Reshaping a minibinder for the transcriptional regulator MraZ

Target, MraZ from Pseudomonadota: MLGGVTHLNLDPKNRLAIPAKYRDILQSLSGGKIVITLESAQCLLIYPENEWGVVRDKVQNLPNSLHPLVKSYQRLVLGYAENLEIDKSGRVLLPAILKQMAKLDKEIVLVGMGNKFELWDKNSWHQETEKALQSSAEDLAQLLNGFNL

Starting binder, 94 residues: SAGRAARKRRKEARARELMKELPLDDLAILQLIIMAADDPEAAKKKVDAMFANGRESARKHPQYADLAEKIESMSPEEKAKLRELNQVILEYLQ

A model of the two together, with the target as the first chain:
């Protein structure tokens, strides 16, 4: 089970150091093999290779005849997927095209999401976190207004 | 088989008809389709949860947040159509 938020920096060669707490888990799940791909313009997804097989099959079988955006989604997730292996020092080389498309700079955030990671630019992550917190505050304010506190 | 293909075409046509009648943008439709494909058995419960509390559902499942938020503003007639659309998509995937 992959969880937690870790702030990291890409090194000058665009390598990502996988936090030590995940290395044994990733070795056990998939022999240190991962797949990285693009889901949106805001972040990358990193799957252990075994989890990617399940996701790939599901995405391949999406009903692309029901809506043209399904095919576009398939192109992003399947077409940009790159197989990577964590090296002996616990790092992976981030594919340049994926770094560019997700607008990743030096400061990044790795977010454990159970069966996968999200990889965010730090500024994009802060913006996403701010939106989530603001929505919760608005919900609370609406509830309190109903109680006339 | 020809029978199975004909059933899928009819479900596809019905799904497209319902999509035109609902106030869903392309992203919300994509999220509904992905949700149904990801876990077909849980998809019905997730839609029901969105009817009950769309903001809570969007917070718990940010990958479906646009769908959950659109659902909150729907009329009872629109919610019934969305429930039918979800069912048609699930049957199409079977």
């Amino acid at each position: 089970m992959l969880g937690g938020v870790t702030h990291l920096n890409l090194d000058p060669k665009n390598r990502l150091a996988i936090p030590a707490k995940y290395r044994d888990i990733l070795q056990s799940l998939s022999g240190g093999k991962i797949v990285i791909t693009l889901e949106s313009a805001q972040c990358l997804l990193i799957y252990p290779e075994n989890e990617w097989g399940v996701v790939r099959d599901k995405v391949q079988n999406l009903p692309n005849s029901l809506h043209p955006l399904v095919k576009s989604y398939q192109r992003l997730v399947l077409g940009y997927a790159e197989n990577l292996e964590i090296d002996k020092s616990g790092r992976v080389l981030l594919p340049a095209i994926l770094k560019q498309m997700a607008k990743l700079d030096k400061e990044i955030v790795l977010v454990g999401m159970g069966n996968k990671f999200e990889l965010w630019d730090k500024n994009s992550w802060h913006q996403e976190t701010e939106k989530a917190l603001q929505s919760s505050a608005e919900d609370l304010a609406q509830l309190l207004n109903g109680f006339n506190l | 088989s020809a029978g199975r293909a004909a059933r899928k075409r009819r479900k596809e046509a019905r799904a497209r008809e319902l999509m035109k009648e609902l106030p869903l943008d392309d992203l919300a439709i994509l999220q509904l389709i992905i949700m149904a494909a990801d876990d077909p058995e849980a998809a019905k419960k997730k839609v029901d949860a969105m009817f009950a509390n769309g903001r809570e559902s969007a917070r718990k499942h940010p990958q479906y947040a646009d769908l959950a938020e659109k659902i909150e503003s729907m009329s009872p007639e629109e919610k019934a159509k969305l429930r039918e659309l979800n069912q048609v998509i699930l049957e199409y995937l079977q």

The target site runs from K58 to Y73, mixing helical residues with loop residues L62, P63 and H67, and also includes helical S135, S136, D139 and Q142. All structures and binding effects here, however plausible, are computed rather than measured. Edited residues are the binder's, and the residues they touch are the target's. The running best is initially the starting binder.

1. On helix 2, I29 rests against target H67, and I33 against P63, L66 and V70. On helix 4, R55 forms a salt bridge with D139 and a hydrogen bond with Q142. Would ordering I29→Y, I33→L and R55→Y give a better binder? Prediction: No, a worse one. The mutant has no reliable placement on the target. Altered hydrophobic fit or the lost charge could be responsible.

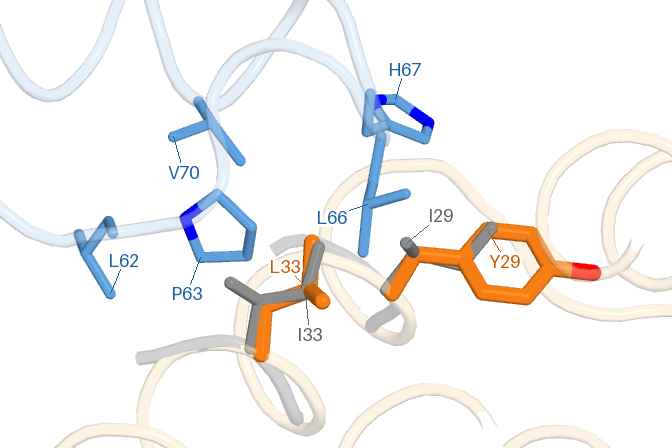
I33→L and I29→Y near target P63, L66, H67 and V70, with old side chains gray, new ones orange and target residues blue. The close-ups each come from a single predicted structure, whose polar contacts are dashed; the text follows the consensus of the predictions, so the two can differ.

2. L30 on helix 2 lies against target L69, V70 and Y73. On helix 6, I89 grazes L66, while Y92 covers P63 and L66 and hydrogen-bonds to S65. Give a verdict on L30→A, I89→E and Y92→L: tighter, looser or the same? Prediction: Looser. The binding geometry is uncertain. Trimming two side chains and putting charge near a leucine may each cost something.

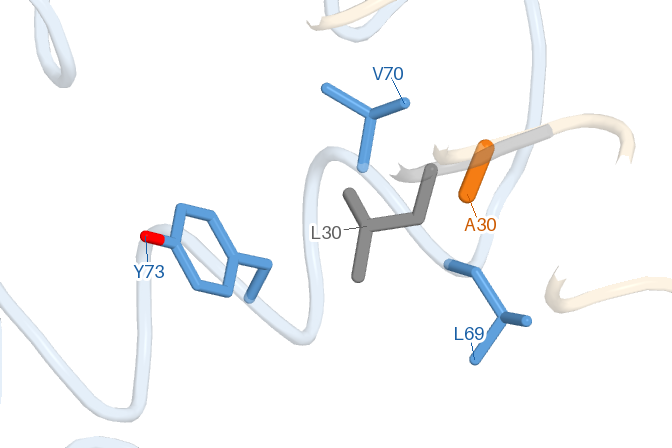
L30→A beside target L69, V70 and Y73.

3. E12 on helix 1 contacts target S65 and L66, and L30 meets L69, V70 and Y73. If E12→V and L30→H were made, would binding suffer? Prediction: Yes, it would. No dependable arrangement emerges. Valine is a poor helix former, and a rigid histidine may fit badly among these nonpolar groups.

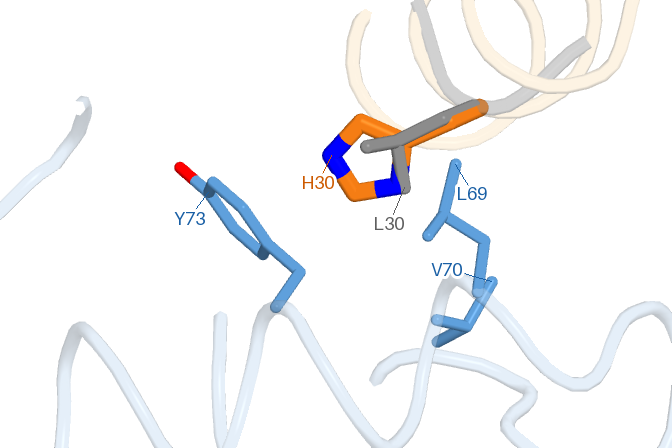
L30→H near target L69, V70 and Y73, with the mutant laid onto the earlier design's pose.

4. R16 on helix 1 hydrogen-bonds to the backbone of target S65. L30 meets L69, V70 and Y73, and D38 on helix 2 holds K58 by a salt bridge and a backbone hydrogen bond. With R16→Y, L30→Q and D38→L as the only differences, would binding remain the same? Prediction: No, it would increase. Y16 keeps the hydrogen bond and adds contact with L66. Q30 leaves Y73 but stays against L69 and V70, bonding to the L69 backbone. L38 trades its polar links for packing against K58 and L62. Elsewhere, binder R59 reaches A132, and E12 stops packing against S65. Extra nonpolar contact and Q30's bond plausibly share the credit. This mutant becomes the running best.

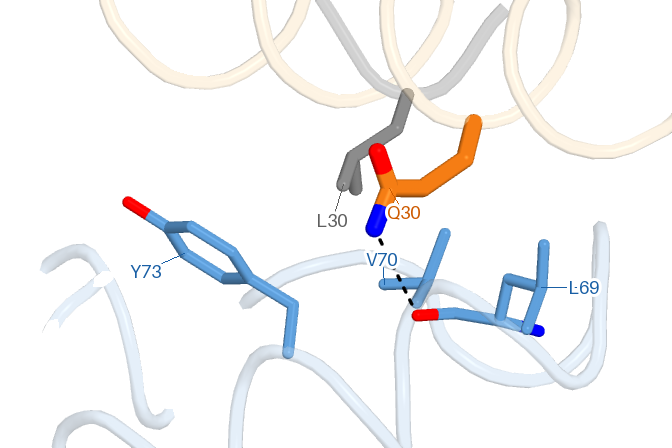
L30→Q with target L69, V70 and Y73.

5. E12 now hydrogen-bonds to target S65 and touches L66, I34 on helix 2 leans on Y73, and R55 pairs with D139. Do E12→Y, I34→W and R55→Q favour binding or disfavour it? Prediction: They strongly disfavour it. The complex cannot be modelled with confidence. Tryptophan may be too large beside Y73, though the other edits could also contribute.

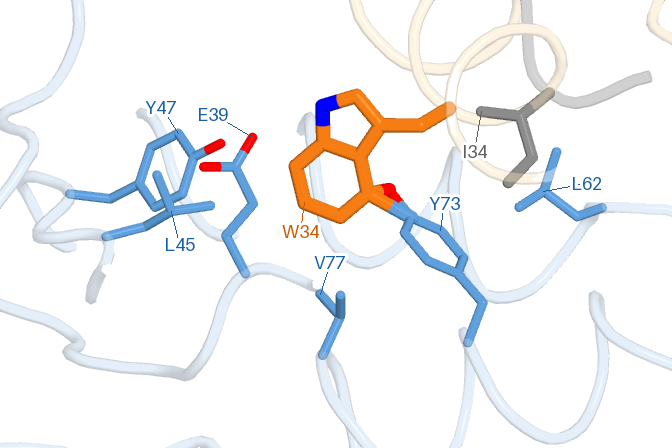
I34→W amid target residues including Y47, L62, Y73 and V77.

6. E12 still meets target S65 and L66, and R55 pairs with D139. State how E12→R and R55→M alter the interaction. Prediction: It is diminished. R12 keeps the L66 contact but loses the hydrogen bond to S65, and M55 only brushes S135. Giving up these polar links for so little packing probably explains the decline.

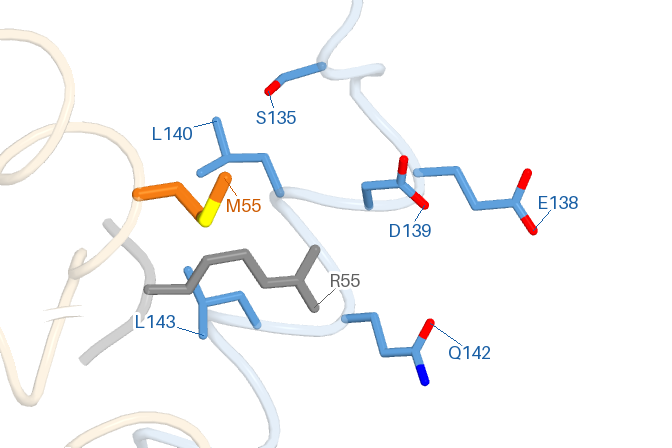
R55→M near target S135, D139 and Q142.

7. On helix 2, D26 and I29 both touch target H67, and D26 hydrogen-bonds to it. Would ordering D26→L and I29→S give a better binder? Prediction: No, a far worse one. Where the mutant sits is unclear. Leucine cannot supply the side-chain hydrogen bond and serine offers little surface, so the hold on H67 likely weakens in both ways.

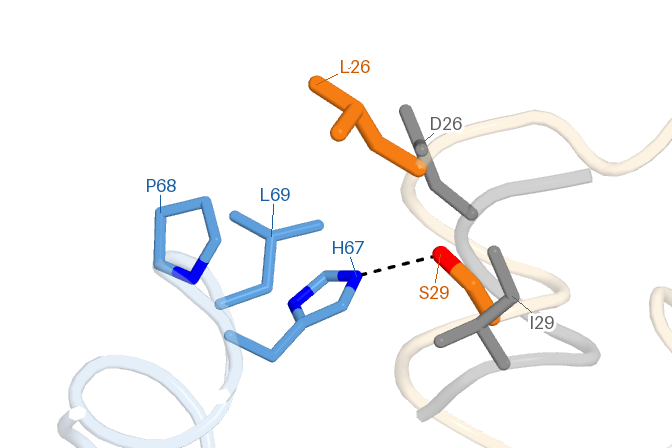
D26→L and I29→S beside target H67, P68 and L69.

8. I33 nestles against target P63, L66 and V70, while A37, a turn along helix 2, skims L62 and P63. Give a verdict on I33→Y and A37→M: tighter, looser or the same? Prediction: Much looser. No trustworthy complex forms in the model. Both replacements are larger and may push the helix off the target's loop.

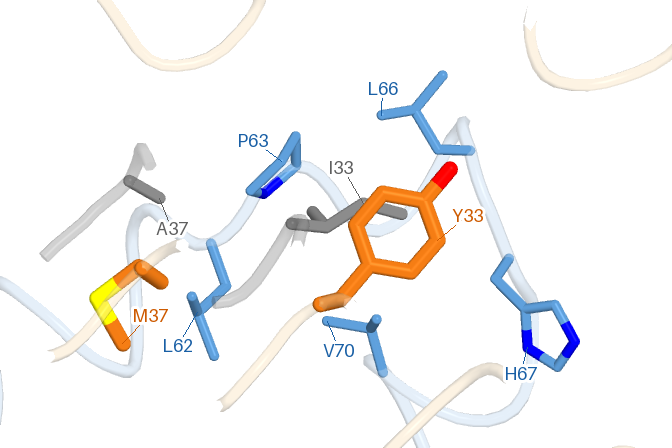
I33→Y and A37→M near target L62, P63, L66 and V70.

9. L27 on helix 2 lightly touches target L69, and A37 skims L62 and P63. If L27→E and A37→Y were made, would binding suffer? Prediction: Yes, severely. The mutant's position is unresolved. A second failure with a large residue at 37 suggests limited room, although glutamate beside nonpolar L69 may also hurt.

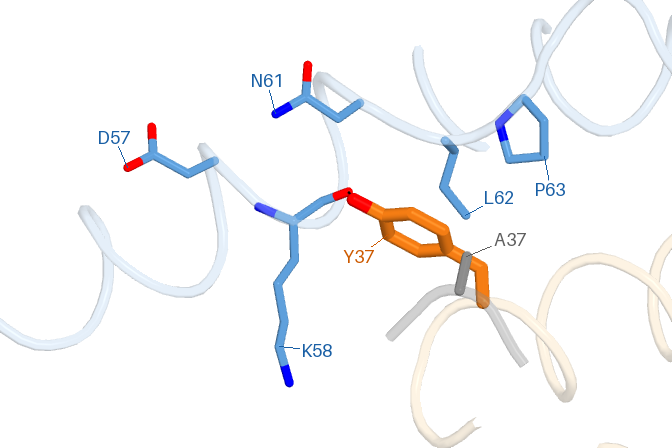
A37→Y near target K58, N61, L62 and P63.

10. Q30 bonds to the backbone of target L69 and touches L69 and V70. R59 on helix 4 lies against A132 and S135 and hydrogen-bonds to S136, while I89 now rests on L66. With Q30→H, R59→Q and I89→V as the only differences, would binding remain the same? Prediction: No, it would fall sharply. No convincing fit appears. Histidine at 30 again accompanies a loss, but the shorter side chains at 59 and 89 may also fall short of their partners.

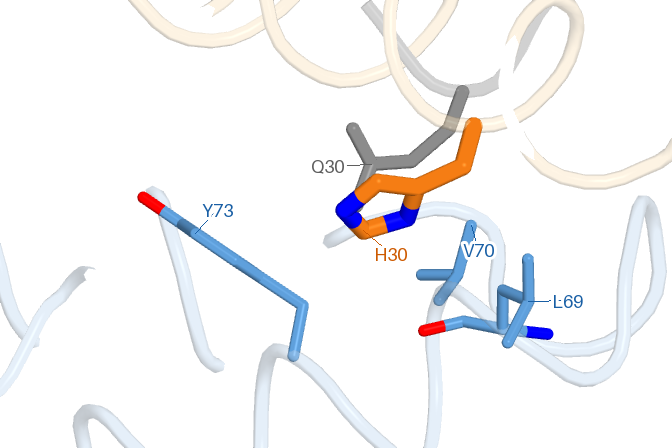
Q30→H beside target L69, V70 and Y73.

11. M19 on helix 1 grazes target L66, and Y92 covers P63 and L66 while bonding to S65. Do M19→R and Y92→T favour binding or disfavour it? Prediction: They strongly disfavour it. The modelled placement is unreliable. Threonine probably lacks the tyrosine's reach and broad face, and arginine brings charge near a hydrophobic patch.

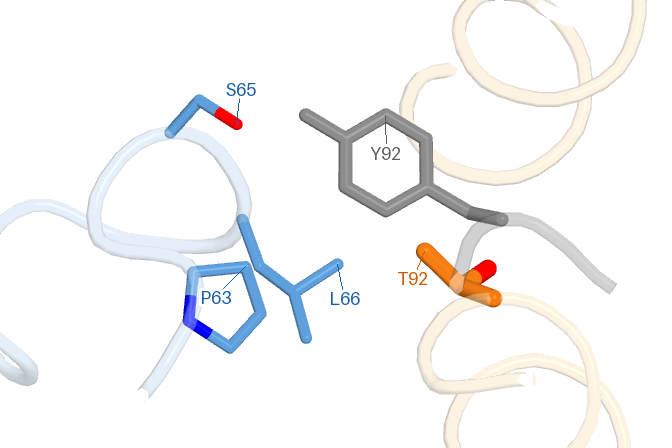
Y92→T near target P63, S65 and L66.

12. I29 rests against target H67, and Q30 meets L69 and V70, bonding to the L69 backbone. State how I29→R and Q30→V alter the interaction. Prediction: It is greatly diminished. The new contacts cannot be read with confidence. Valine has no side-chain donor for the L69 backbone, and arginine may cover H67 less snugly than isoleucine.

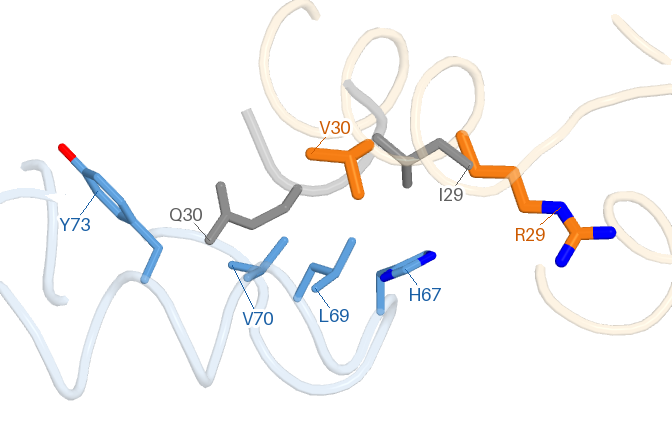
Q30→V and I29→R near target H67, L69, V70 and Y73.

13. I34 leans on target Y73, while L82 on helix 6 has no lasting contact with the target. Would ordering I34→L and L82→V give a better binder? Prediction: Yes, a better one. L34 reaches both L62 and Y73, although binder L38 loses its packing against K58. V82 still makes no steady contact. Leucine, branching farther from the backbone, may fill this space better, but an indirect effect of V82 cannot be excluded. This mutant becomes the running best.

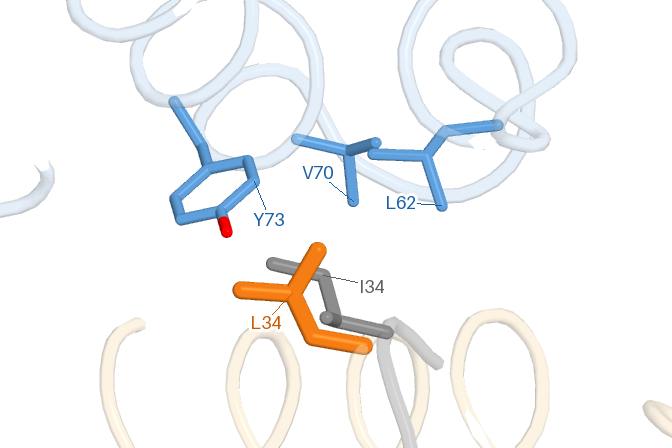
I34→L with target L62, V70 and Y73.

14. E12 and Y16 each touch target L66 and hydrogen-bond to S65, Y16 through the serine's backbone. Give a verdict on E12→Q and Y16→R: tighter, looser or the same? Prediction: Looser. Both new residues bond to the S65 backbone, but only Q12 touches L66. Binder R55 also loses its salt bridge to D139. The tyrosine ring's cover over L66 is plausibly missed.

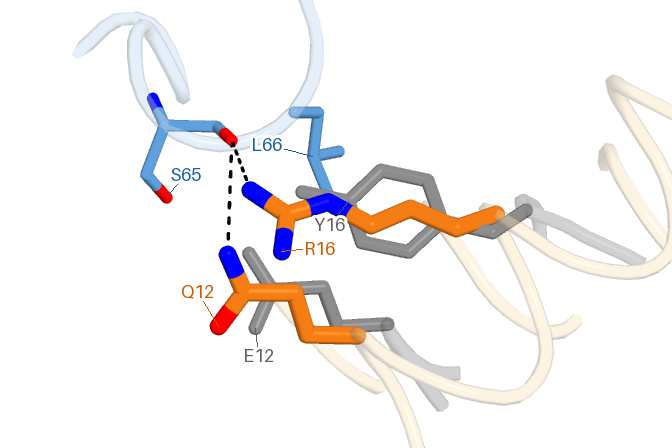
E12→Q and Y16→R beside target S65 and L66.

15. L27 lightly touches target L69, and A37 now presses against P63. If L27→F and A37→G were made, would binding suffer? Prediction: No, it would improve. F27 settles against L69, while G37 only skims L62. Binder L38 gains contact with K58 and V59 and a backbone hydrogen bond to K58, though R55 loses its D139 salt bridge and Y92 leaves L66. The ring adds nonpolar surface, and glycine may let the helix end draw closer, consistent with the losses seen with bulk at 37. This mutant becomes the running best.

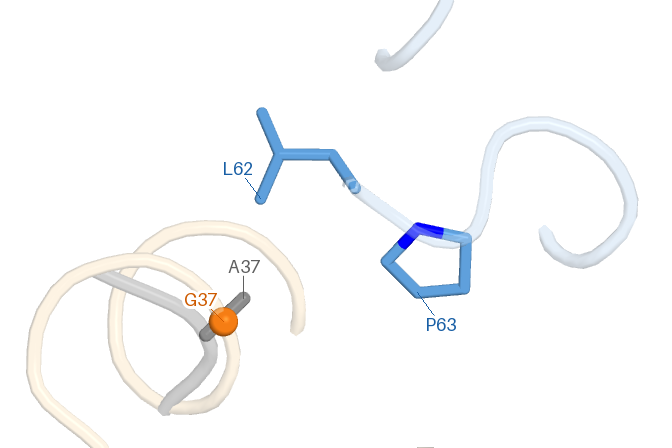
A37→G near target L62 and P63.

16. E12 bonds to target S65 and touches L66. L38 lies against K58, V59, L62 and Y73, with a backbone hydrogen bond to K58. With E12→K and L38→M as the only differences, would binding remain the same? Prediction: Yes, roughly. K12 touches S65 and L66 without the hydrogen bond, and M38 keeps all of leucine's partners except Y73. Binder Q30, R55 and Y92 regain V70, D139 and L66, respectively. Gains and losses seem to balance, and the running best stands.

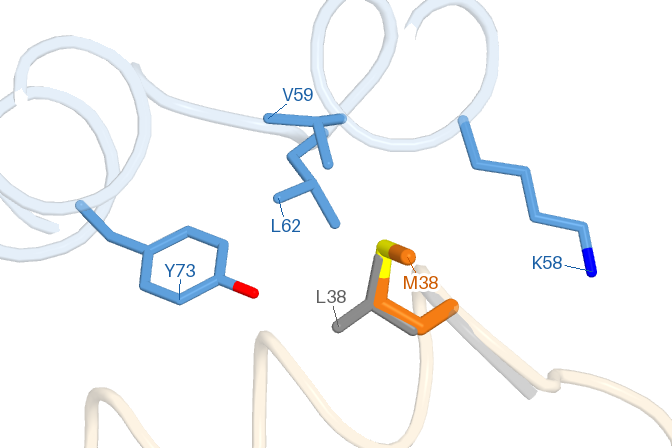
L38→M with target K58, V59, L62 and Y73.

17. L34 meets target L62 and Y73, and L38 lies against K58, V59, L62 and Y73. Do L34→I and L38→D favour binding or disfavour it? Prediction: They strongly disfavour it. I34 reaches only Y73, and D38 keeps just the backbone hydrogen bond, without its original salt bridge. Binder Q30 regains V70, but that apparently cannot offset uncovering the hydrophobic patch around L62.

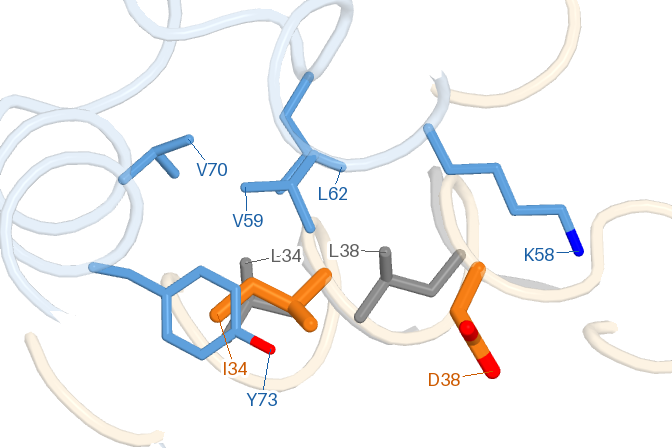
L38→D and L34→I near target K58, V59, L62, V70 and Y73.

The overall best is mutant 15, carrying R16→Y, L27→F, L30→Q, I34→L, A37→G, D38→L and L82→V. Its interface is modelled with confidence, and it is predicted to bind far better than the starting binder.

Final binder: SAGRAARKRRKEARAYELMKELPLDDFAIQQLILMAGLDPEAAKKKVDAMFANGRESARKHPQYADLAEKIESMSPEEKAKVRELNQVILEYLQ

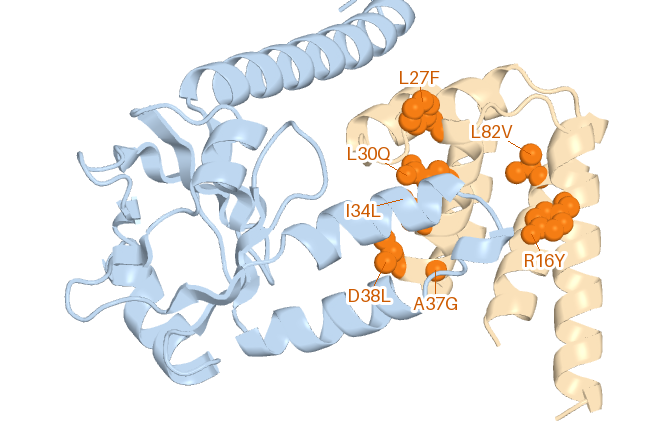
The final complex, with the target pale blue, the binder pale orange and side chains that differ from the start as orange spheres.

Because every mutant combines edits, preferences at single positions are inferences. The predictions favour a largely hydrophobic face on binder helix 2: F27 against target L69, I33 against P63, L66 and V70, L34 between L62 and Y73, and leucine or perhaps methionine at 38 against K58, V59 and L62. Position 37 seems best kept tiny.

They also favour well-placed polar groups. Binder Q30 bonds to the target's L69 backbone, and D26, supported by I29, holds H67. Tyrosines at 16 and 92 combine hydrogen bonds to S65 with cover for L66 and P63, helped by I89 and L93. Binder R55 and R59 reach the target's S135 to Q142 stretch, with R59 supplying the final salt bridge to D139. Position 12 appears to accept glutamate or lysine.

The predictions argue against large rings at binder positions 33, 34 and 37, histidine or short side chains at 30, aspartate at 38, a smaller residue at 92, and removing the groups that hold target H67.